Mutating a nanobody against a response regulator receiver domain

The target was a response regulator receiver domain-containing protein from the Rhizobium/Agrobacterium group.

Target sequence: MFAPILLLEDQPFIALDLEEVLDESGHPNHVTFTTCVEASEWLEVNTPSLAIVDPRLSDGMCTVVVRRLSELAVPFIVYSGEGESLRAAEPAFASGHLLGKPALPDEMIAAVTRALNPV

Starting nanobody, numbered sequentially along the chain: QVQLVESGGGLVQAGGSLRLSCAVSGRTGILYGEGWFRQAPGKEREFVAGILLYRGRTYVADSAKGRFTISRDNAKNSVYLQMDSLKPEDTALYYCAAEVLDSFDGEISSSFFDYWGQGTQVTVSS

Predicted structure:
């Protein structure tokens, strides 16, 4: 049995879209949090197979979350709009694969597949 | 930066049809989705239908499935709600709303959308 995909997204249509794309592509096991704090607490006792992370949620930048993911050797996709200067603001996100919002379903699934099957 | 103006509401007999329009103007390139909500007197605002701009995917609430259709004219930046087989329980103030790509303003809110119109009244008589 495989661990869930962790989703960090606080905008409801974006979260619904991501969940639907994952469901339709054969990845139905996922969990979604709208705050960095909830995700951090979940990661204290759980390890996801992959995370898709909006770097800024309702409670701020999720730097703590991506540092924890890196400690756990969990791959993550940074799912961000083009108006953010993420690399200049937070080096911790550089370990993730950057994917610009909005990503087409095929683009998202390709990123997920690569993250789950690194070469 | 985004303005939403609804039109097309009115009084209609049960079983009739009505088409709502929402003109969307301003900095629309930041929008992820557009949709319709409604609020009947004494009830909470509820989702009716929505459309994702980047891929055209639509969603319709269970209460409206088979009766209401959402569509968009990208050239006019307008979103439409076609309402058929109207029932008295569809009587409500109908709001157009839009969600942005990157922004939730950090406030705790029951709203799923960042921009709202002022609403257009739909009244369905028996």
């Amino acid at each position: 049995m495989f661990a869930p995909i962790l989703l960090l997204e606080d905008q409801p249509f974006i979260a619904l879209d991501l969940e639907e794309v994952l469901d339709e592509s054969g990845h139905p096991n996922h969990v979604t949090f709208t705050t960095c704090v909830e995700a951090s607490e979940w990661l204290e006792v759980n390890t996801p197979s992959l995370a898709i992370v909006d770097p800024r949620l309702s409670d701020g930048m999720c730097t703590v979350v991506v540092r924890r993911l890196s400690e756990l050797a969990v791959p993550f996709i940074v799912y961000s709009g083009e108006g953010e200067s993420l690399r200049a603001a937070e080096p911790a996100f550089a370990s993730g694969h950057l994917l610009g919002k909005p990503a087409l379903p095929d683009e998202m699934i390709a990123a997920v597949t690569r993250a789950l099957n690194p070469v | 930066q985004v303005q939403l103006v609804e039109s097309g509401g009115g009084l209609v007999q049960a079983g009739g049809s009505l088409r709502l329009s929402c003109a969307v103007s301003g900095r629309t390139g930041i929008l992820y989705g557009e949709g319709w909500f409604r609020q009947a007197p004494g009830k909470e605002r509820e989702f009716v239908a929505g459309i994702l701009l980047y891929r055209g995917r639509t969603y319709v609430a269970d209460s409206a499935k088979g009766r209401f259709t959402i569509s968009r004219d990208n050239a006019k930046n307008s979103v439409y709600l076609q309402m058929d087989s109207l029932k008295p329980e569809d009587t409500a103030l109908y709001y157009c709303a839009a969600e942005v790509l990157d922004s939730f303003d950090g406030e705790i809110s029951s709203s799923f959308f960042d921009y709202w119109g002022q609403g257009t009244q739909v009244t369905v008589s028996s």

All structures and effects on binding described here came from computational models of the complex, and none was measured.

The first step, V100R in the binder's CDR3, was predicted to stabilize the complex. The valine had hydrogen bonded to target Q11 through its backbone, an interaction that needs no particular side chain. In this model the arginine only grazed target Q11 and I14, so the contacts did not explain the gain. R100 became part of the working design, the best sequence so far and the basis for the next comparison.

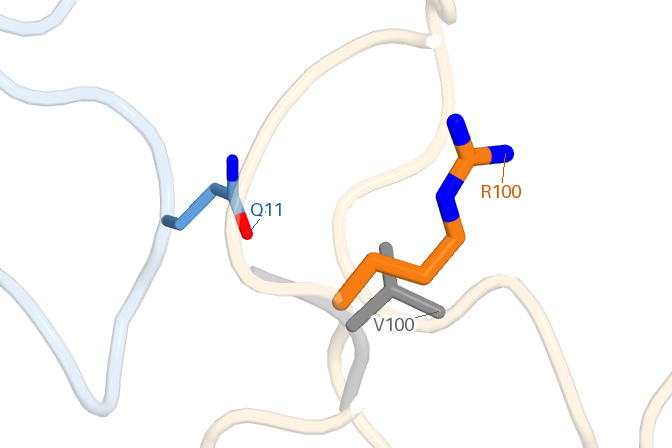
V100R beside target Q11, with the old side chain in gray, the new one in orange and the target residue in blue. Here and below, any dashes link polar atoms that lie close in one sampled model; a bond that most other predictions lack is treated as absent in the text.

Step two made G35P in CDR1, and the result was expected to be a far weaker binder. G35 had no consistent contact with the target, yet the mutant could not be placed on it reliably. Proline restricts the backbone and removes an amide hydrogen, so the damage may have been to the nanobody's own structure. The glycine stayed.

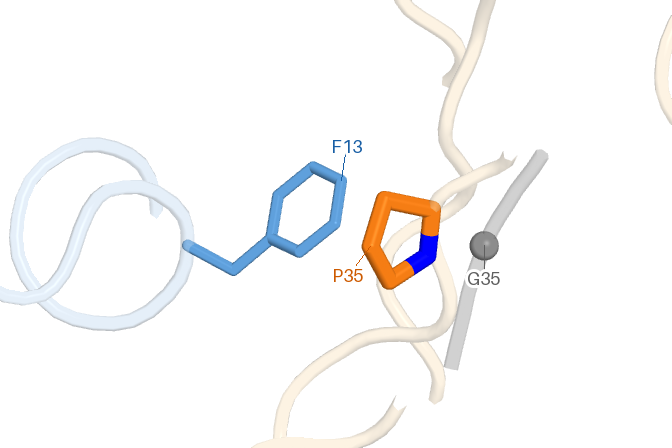
G35P in the binder, shown with target F13.

Step three paired R55L with R57K in CDR2 and was predicted to destabilize the complex severely. Binder R55 had formed salt bridges with target D17 and E20 while resting against P105, and binder R57 had made another salt bridge to E20. No dependable binding mode emerged after the change. Leucine removed one positive charge and lysine reshaped the other, which probably left the acidic patch poorly matched, though their effects could not be separated. Neither was kept.

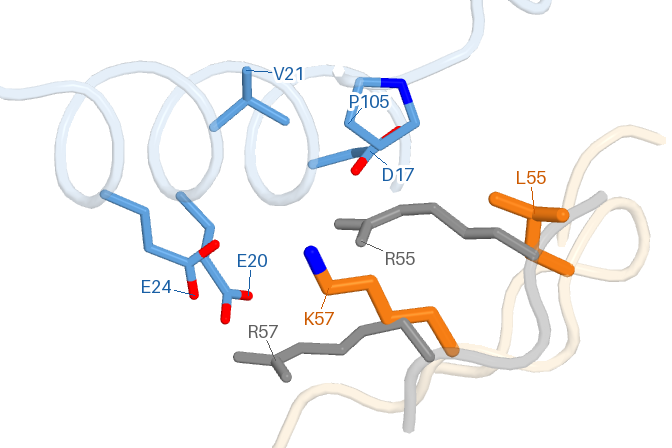
R55L and R57K with target D17, E20, V21, E24 and P105.

With E99I in CDR3, step four left the predicted stability about unchanged. The glutamate had lain against target Q11 and F13 and hydrogen bonded to the backbone of F13 and I14. Isoleucine kept the packing but could not make those bonds. Elsewhere, binder Y54 gained contact with target A103 and binder F112 made a backbone hydrogen bond to Q11, while binder Y32 and D102 lost touch with target F13 and G81, respectively. These changes may have balanced out, and the working design retained E99.

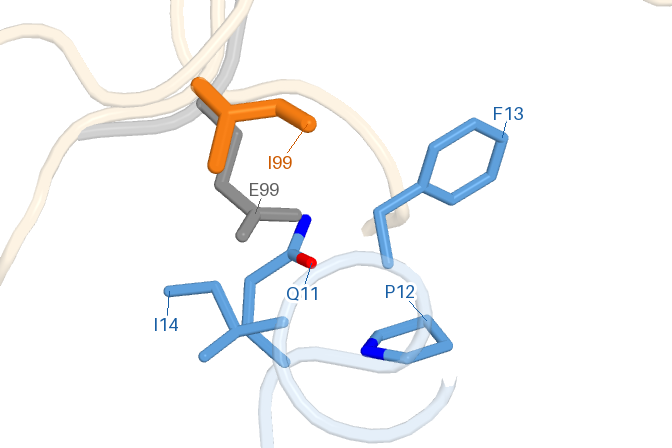
E99I beside target Q11, P12, F13 and I14.

Step five introduced F104Y and S111Y in CDR3, and the variant was expected to bind about as well as the working design. Neither original residue had a lasting contact with the target. Binder Y104 merely brushed target R56, and Y111 found no steady partner, consistent with the lack of change. The pair was not adopted at this step.

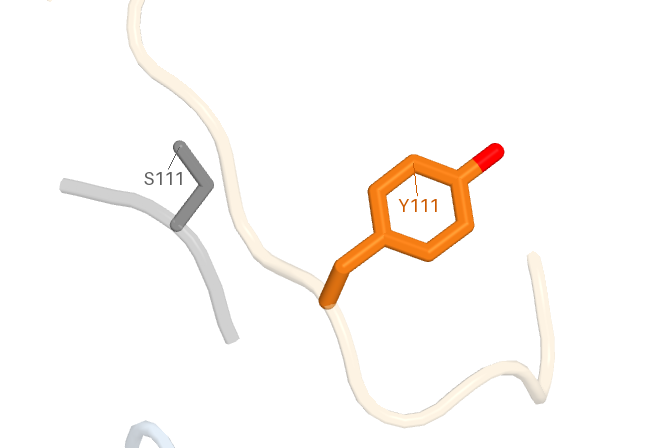
S111Y, with the old binder laid onto the new pose and no target residue close enough to draw.

Step six combined Y54S, E99I, F112Y and F113A, which together were predicted to destabilize the complex greatly. In CDR2, Y54 had hydrogen bonded to target D17 and packed against D17, P102 and L104. In CDR3, F112 and F113 had both touched target P12, with F113 also reaching F13. The variant had no trustworthy placement and was discarded. Losing two aromatic rings was a plausible cause, but no single mutation could be blamed.

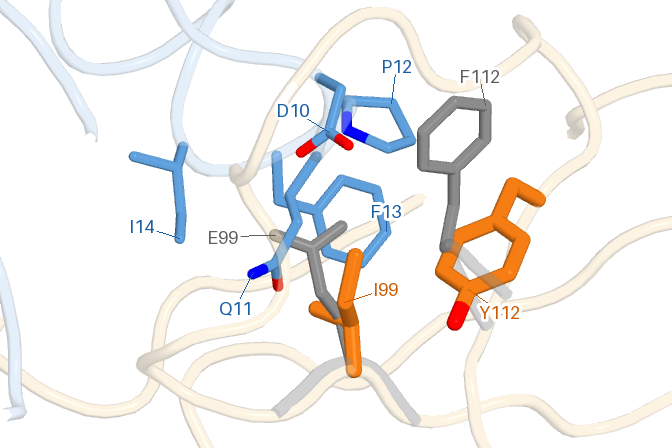
E99I and F112Y near target D10, Q11, P12, F13 and I14, with the variant laid onto the earlier design's pose.

In step seven, E34T, F104Y, S111Y and D114Q gave what was expected to be a stronger binder. Binder Q114 hydrogen bonded to target Q11, where the shorter aspartate had made no regular contact, and binder Y104 now leaned on target E82. Position 34 in CDR1 barely reached target F13 with either side chain, and binder Y111 remained unengaged. Since the two tyrosines alone had been neutral, the gain probably required T34, Q114 or both. All four mutations entered the working design.

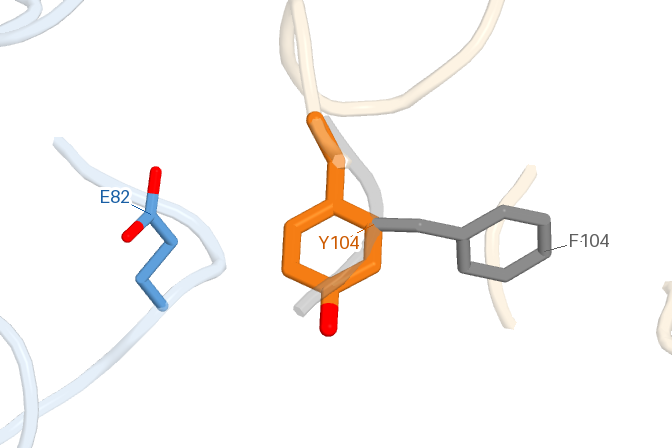
F104Y shown with target E82.

R55S, in step eight, was predicted to destabilize the complex sharply. The arginine had bridged target D17 and E20 and lain against P105, and with serine no reliable complex was obtained. Serine is short and uncharged, so it presumably could replace neither the salt bridges nor the packing. This single mutation showed how much the model depended on R55, which was retained.

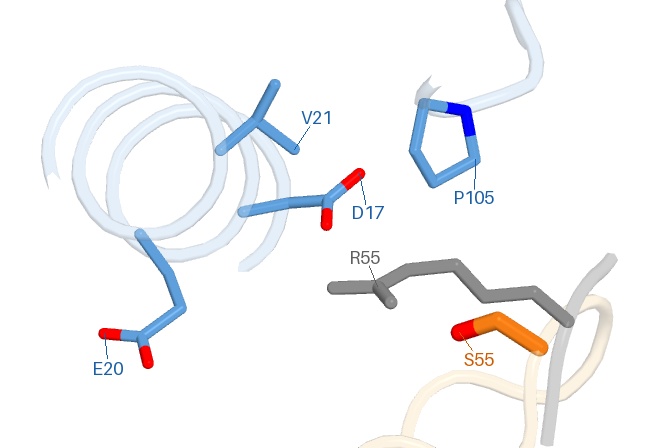
R55S with target D17, E20, V21 and P105.

Step nine, E99D, was expected to yield a weaker binder. Aspartate kept the hydrogen bonds to the backbone of target F13 and I14 but no longer packed against P12. Two other hydrogen bonds disappeared, one from the backbone of binder L101 to target K101 and one from binder Q114 to target Q11. Reaching the same backbone with a side chain one carbon shorter may have pulled CDR3 out of position. The working design was left as it was.

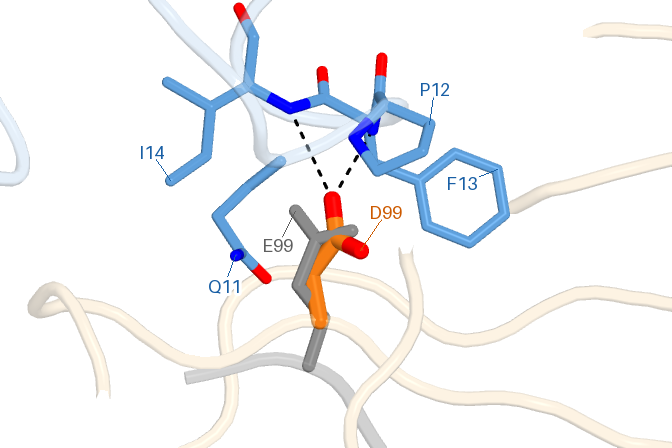
E99D next to target Q11, P12, F13 and I14.

Step ten brought Y32E, G50L, S103Y and Q114R, and the set was predicted to be strongly destabilizing. Y32 in CDR1 had hydrogen bonded to target D17 and nestled among F13, I14 and P102. Binder G50 had lightly touched F13, while binder S103 and Q114 had hydrogen bonded to target D10 and Q11, respectively. Placing a glutamate beside the acidic D17 could have caused repulsion, but with four mutations and no credible structure the cause stayed open. All were dropped.

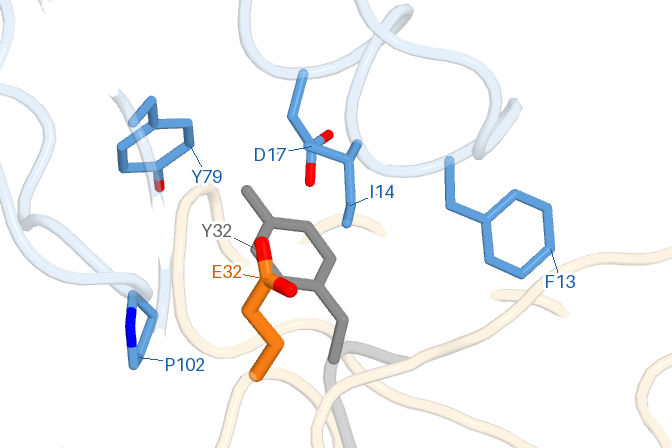
Y32E among target F13, I14, D17, Y79 and P102.

A much weaker binder was expected from step eleven, which made L52I and Y54I in CDR2. Binder L52 had sat against target F13 and D17, and Y54 had linked target D17 to P102 and L104. The double mutant could not be positioned with confidence, so it was unclear which substitution mattered more. It was set aside.

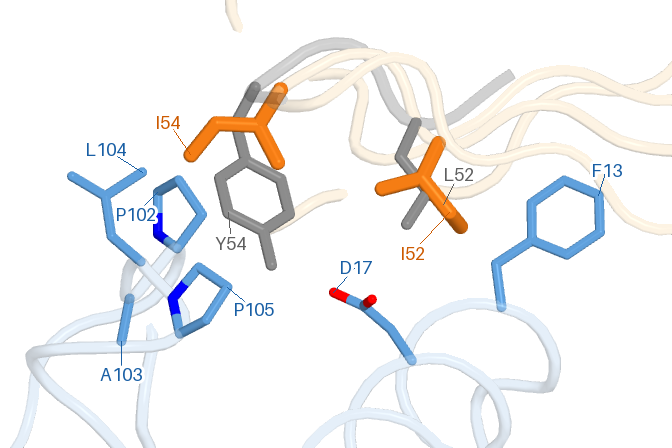
L52I and Y54I with target F13, D17, P102, A103, L104 and P105.

Step twelve made Y54I alone, and this too was predicted to destabilize the complex severely. Again no convincing arrangement was found, so losing the tyrosine was enough to account for the previous result. Isoleucine is hydrophobic, but it lacks both the hydroxyl that bonded to target D17 and the flat ring that lay against P102 and L104. Hydrophobicity alone was apparently insufficient, and Y54 stayed.

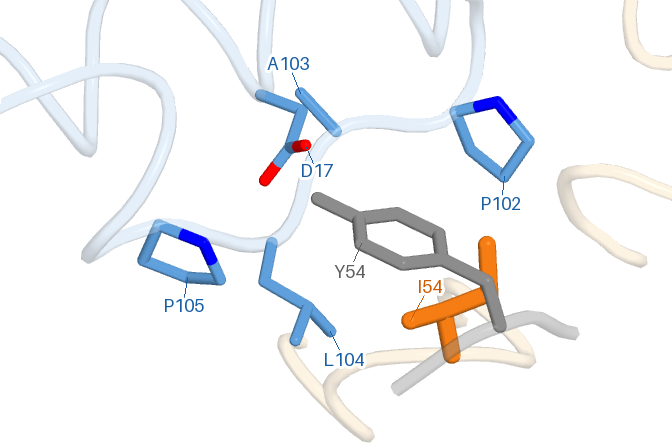
Y54I with target D17, P102, A103, L104 and P105.

In step thirteen, R55K was expected to make a far weaker binder. Although lysine preserved the positive charge, the model gave no reliable pose. Arginine's broad guanidinium group can donate hydrogen bonds in several directions, which likely let it hold target D17 and E20 together in a way that lysine's single amino group could not. Taken with R55S, this suggested that shape mattered as well as charge. The arginine was kept.

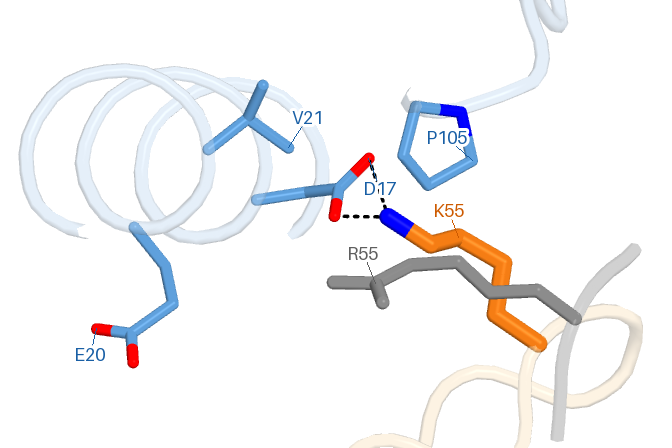
R55K beside target D17, E20, V21 and P105.

Step fourteen joined E99D with F113A and was predicted to stabilize the complex. Binder D99 now fitted against target Q11, P12, F13 and I14 while keeping the backbone hydrogen bonds. Binder A113 gave up the phenylalanine's packing on P12 and F13 and only skimmed target D10 and Q11. Binder Y32 left F13, gaining contact with target Y79 and K101 and a hydrogen bond to Y79. The hydrogen bonds from binder L101 and Q114 were lost, as in step nine.

F113A was the only difference from that earlier variant, so it had turned a predicted loss into a gain. Perhaps removing the bulky ring let the shorter acid settle closer to the target. F113A was not tested without E99D on this design, and the two were carried forward together.

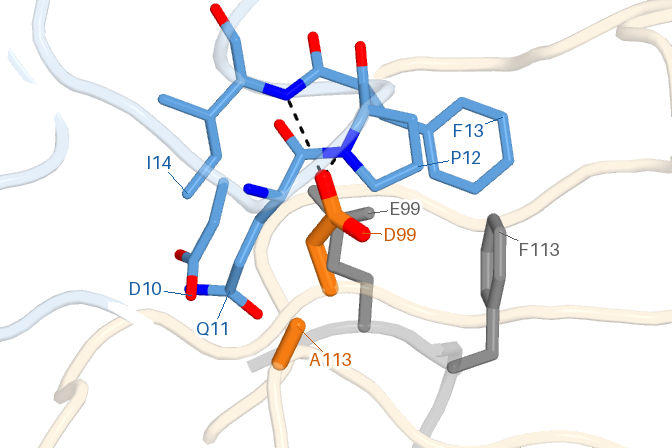
E99D and F113A with target D10, Q11, P12, F13 and I14.

R57N and A113Y, in step fifteen, were predicted to destabilize the complex greatly. The neutral, shorter asparagine lost the salt bridge to target E20, and the new tyrosine made no persistent contact. Binder Y32 also lost its packing against target Y79 and K101, and binder Y54 came away from target L104. Either the missing charge or the restored bulk at position 113 could have been responsible, and neither mutation was kept.

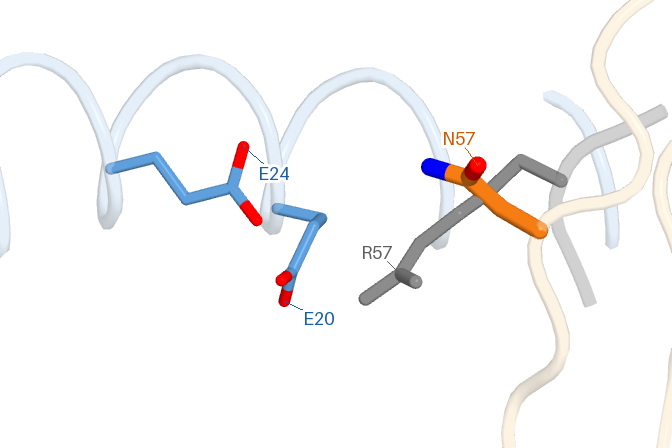
R57N shown with target E20 and E24.

Step sixteen made Y32Q and G50L, giving a design expected to be a much weaker binder. Binder Y32 had spanned target I14, D17, Y79, K101 and P102, with hydrogen bonds to D17 and Y79. Glutamine can form hydrogen bonds but has no ring to fill such a site, and leucine at binder position 50 might have crowded target F13. No dependable structure was obtained, and the pair was rejected. Because G50L accompanied both Y32 mutations, the two positions could not be judged separately.

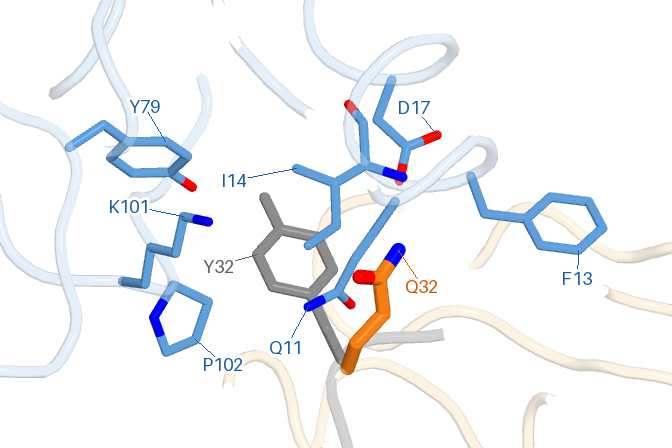
Y32Q among target Q11, F13, I14, D17, Y79, K101 and P102.

Step seventeen altered CDR3 with D99E, L101I, S103G and S110R, and was predicted to destabilize the complex by a wide margin. Binder E99 kept the backbone hydrogen bonds but lost packing against target P12 and I14. Binder S103 had hydrogen bonded to target D54 and touched R56, whereas glycine only grazed target Q11, as did the new R110. Binder I101 preserved the leucine's contacts with target K101 and P102. Binder Y32 swung from target Y79 and K101 back to F13, and binder Q114 regained its bond to Q11. Much of the rearrangement from step fourteen thus seemed undone, though no one mutation was isolated. The set was discarded.

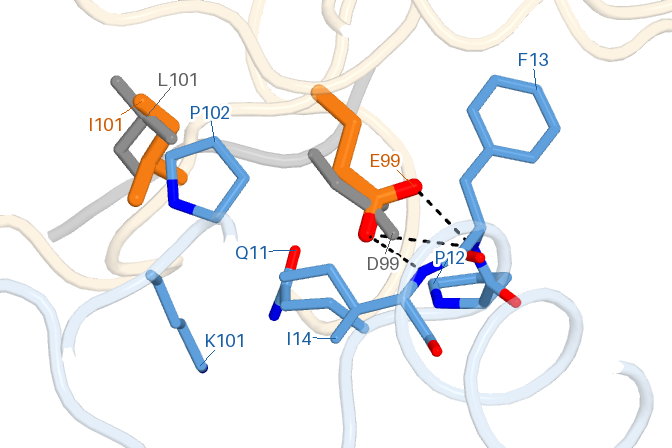
D99E and L101I with target Q11, P12, F13, I14, K101 and P102.

Step eighteen, G29S in CDR1 with G106E in CDR3, was expected to produce a stronger binder. Neither position held a steady contact with the target before or after. Instead, binder Y111 gained a hydrogen bond to target D10 and packed against target R56 and L57, while binder S103 lost its bond to target D54. Replacing flexible glycines may have favored a loop shape that brought Y111 to the surface, although the contribution of each was unknown. Both were kept.

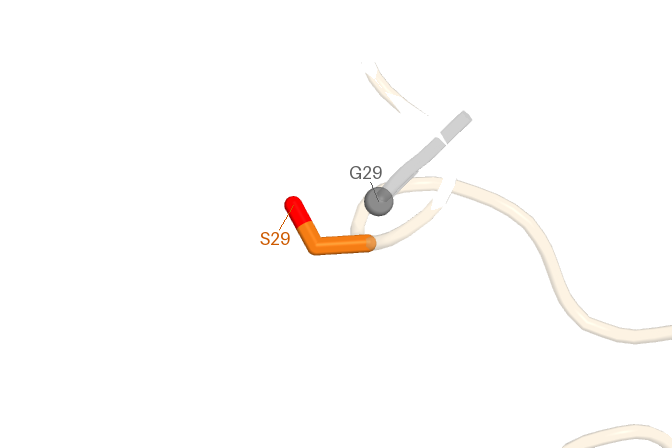
G29S, with no target residue near enough to be drawn.

This working design was the best overall and was expected to be a far stronger binder than the starting nanobody, with a confidently modelled interface. It carried G29S, E34T, E99D, V100R, F104Y, G106E, S111Y, F113A and D114Q.

Final sequence: QVQLVESGGGLVQAGGSLRLSCAVSGRTSILYGTGWFRQAPGKEREFVAGILLYRGRTYVADSAKGRFTISRDNAKNSVYLQMDSLKPEDTALYYCAADRLDSYDEEISSYFAQYWGQGTQVTVSS

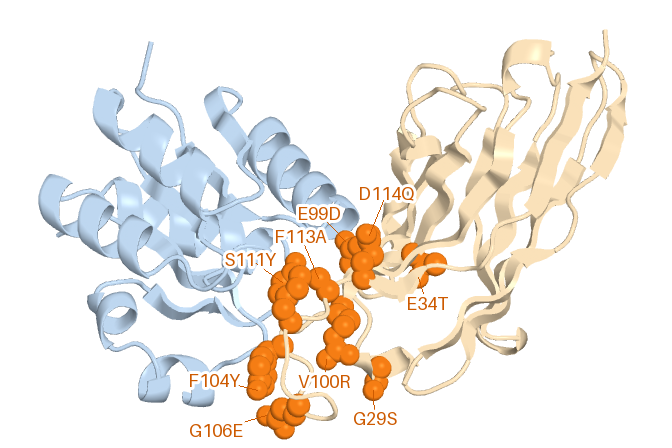
The whole final complex, with the target in pale blue, the binder in pale orange and the side chains that differ from the start as orange spheres.

Overall, the predictions favored a binder that met the acidic target residues D17 and E20 with arginines and tyrosines. The clearest cases were binder R55, which bridged both acids, and Y54, which combined a hydrogen bond to D17 with packing against target P102 and L104. Binder R57 and Y32 also appeared valuable, though they were changed only alongside other residues. In the final model, binder Y59 bonded to E20, and the hydrophobic binder residues F37, F47 and L52 surrounded target F13.

In CDR3, the predictions favored a short acid at position 99 against the backbone of target F13 and I14, provided that position 113 was small. They also favored a loop that brought binder Y111 onto target D10, R56 and L57. The changes to avoid were proline at binder position 35, replacement of R55 even by lysine, loss of the tyrosine at 54 and, less certainly, loss of Y32 or R57 or added bulk at position 50.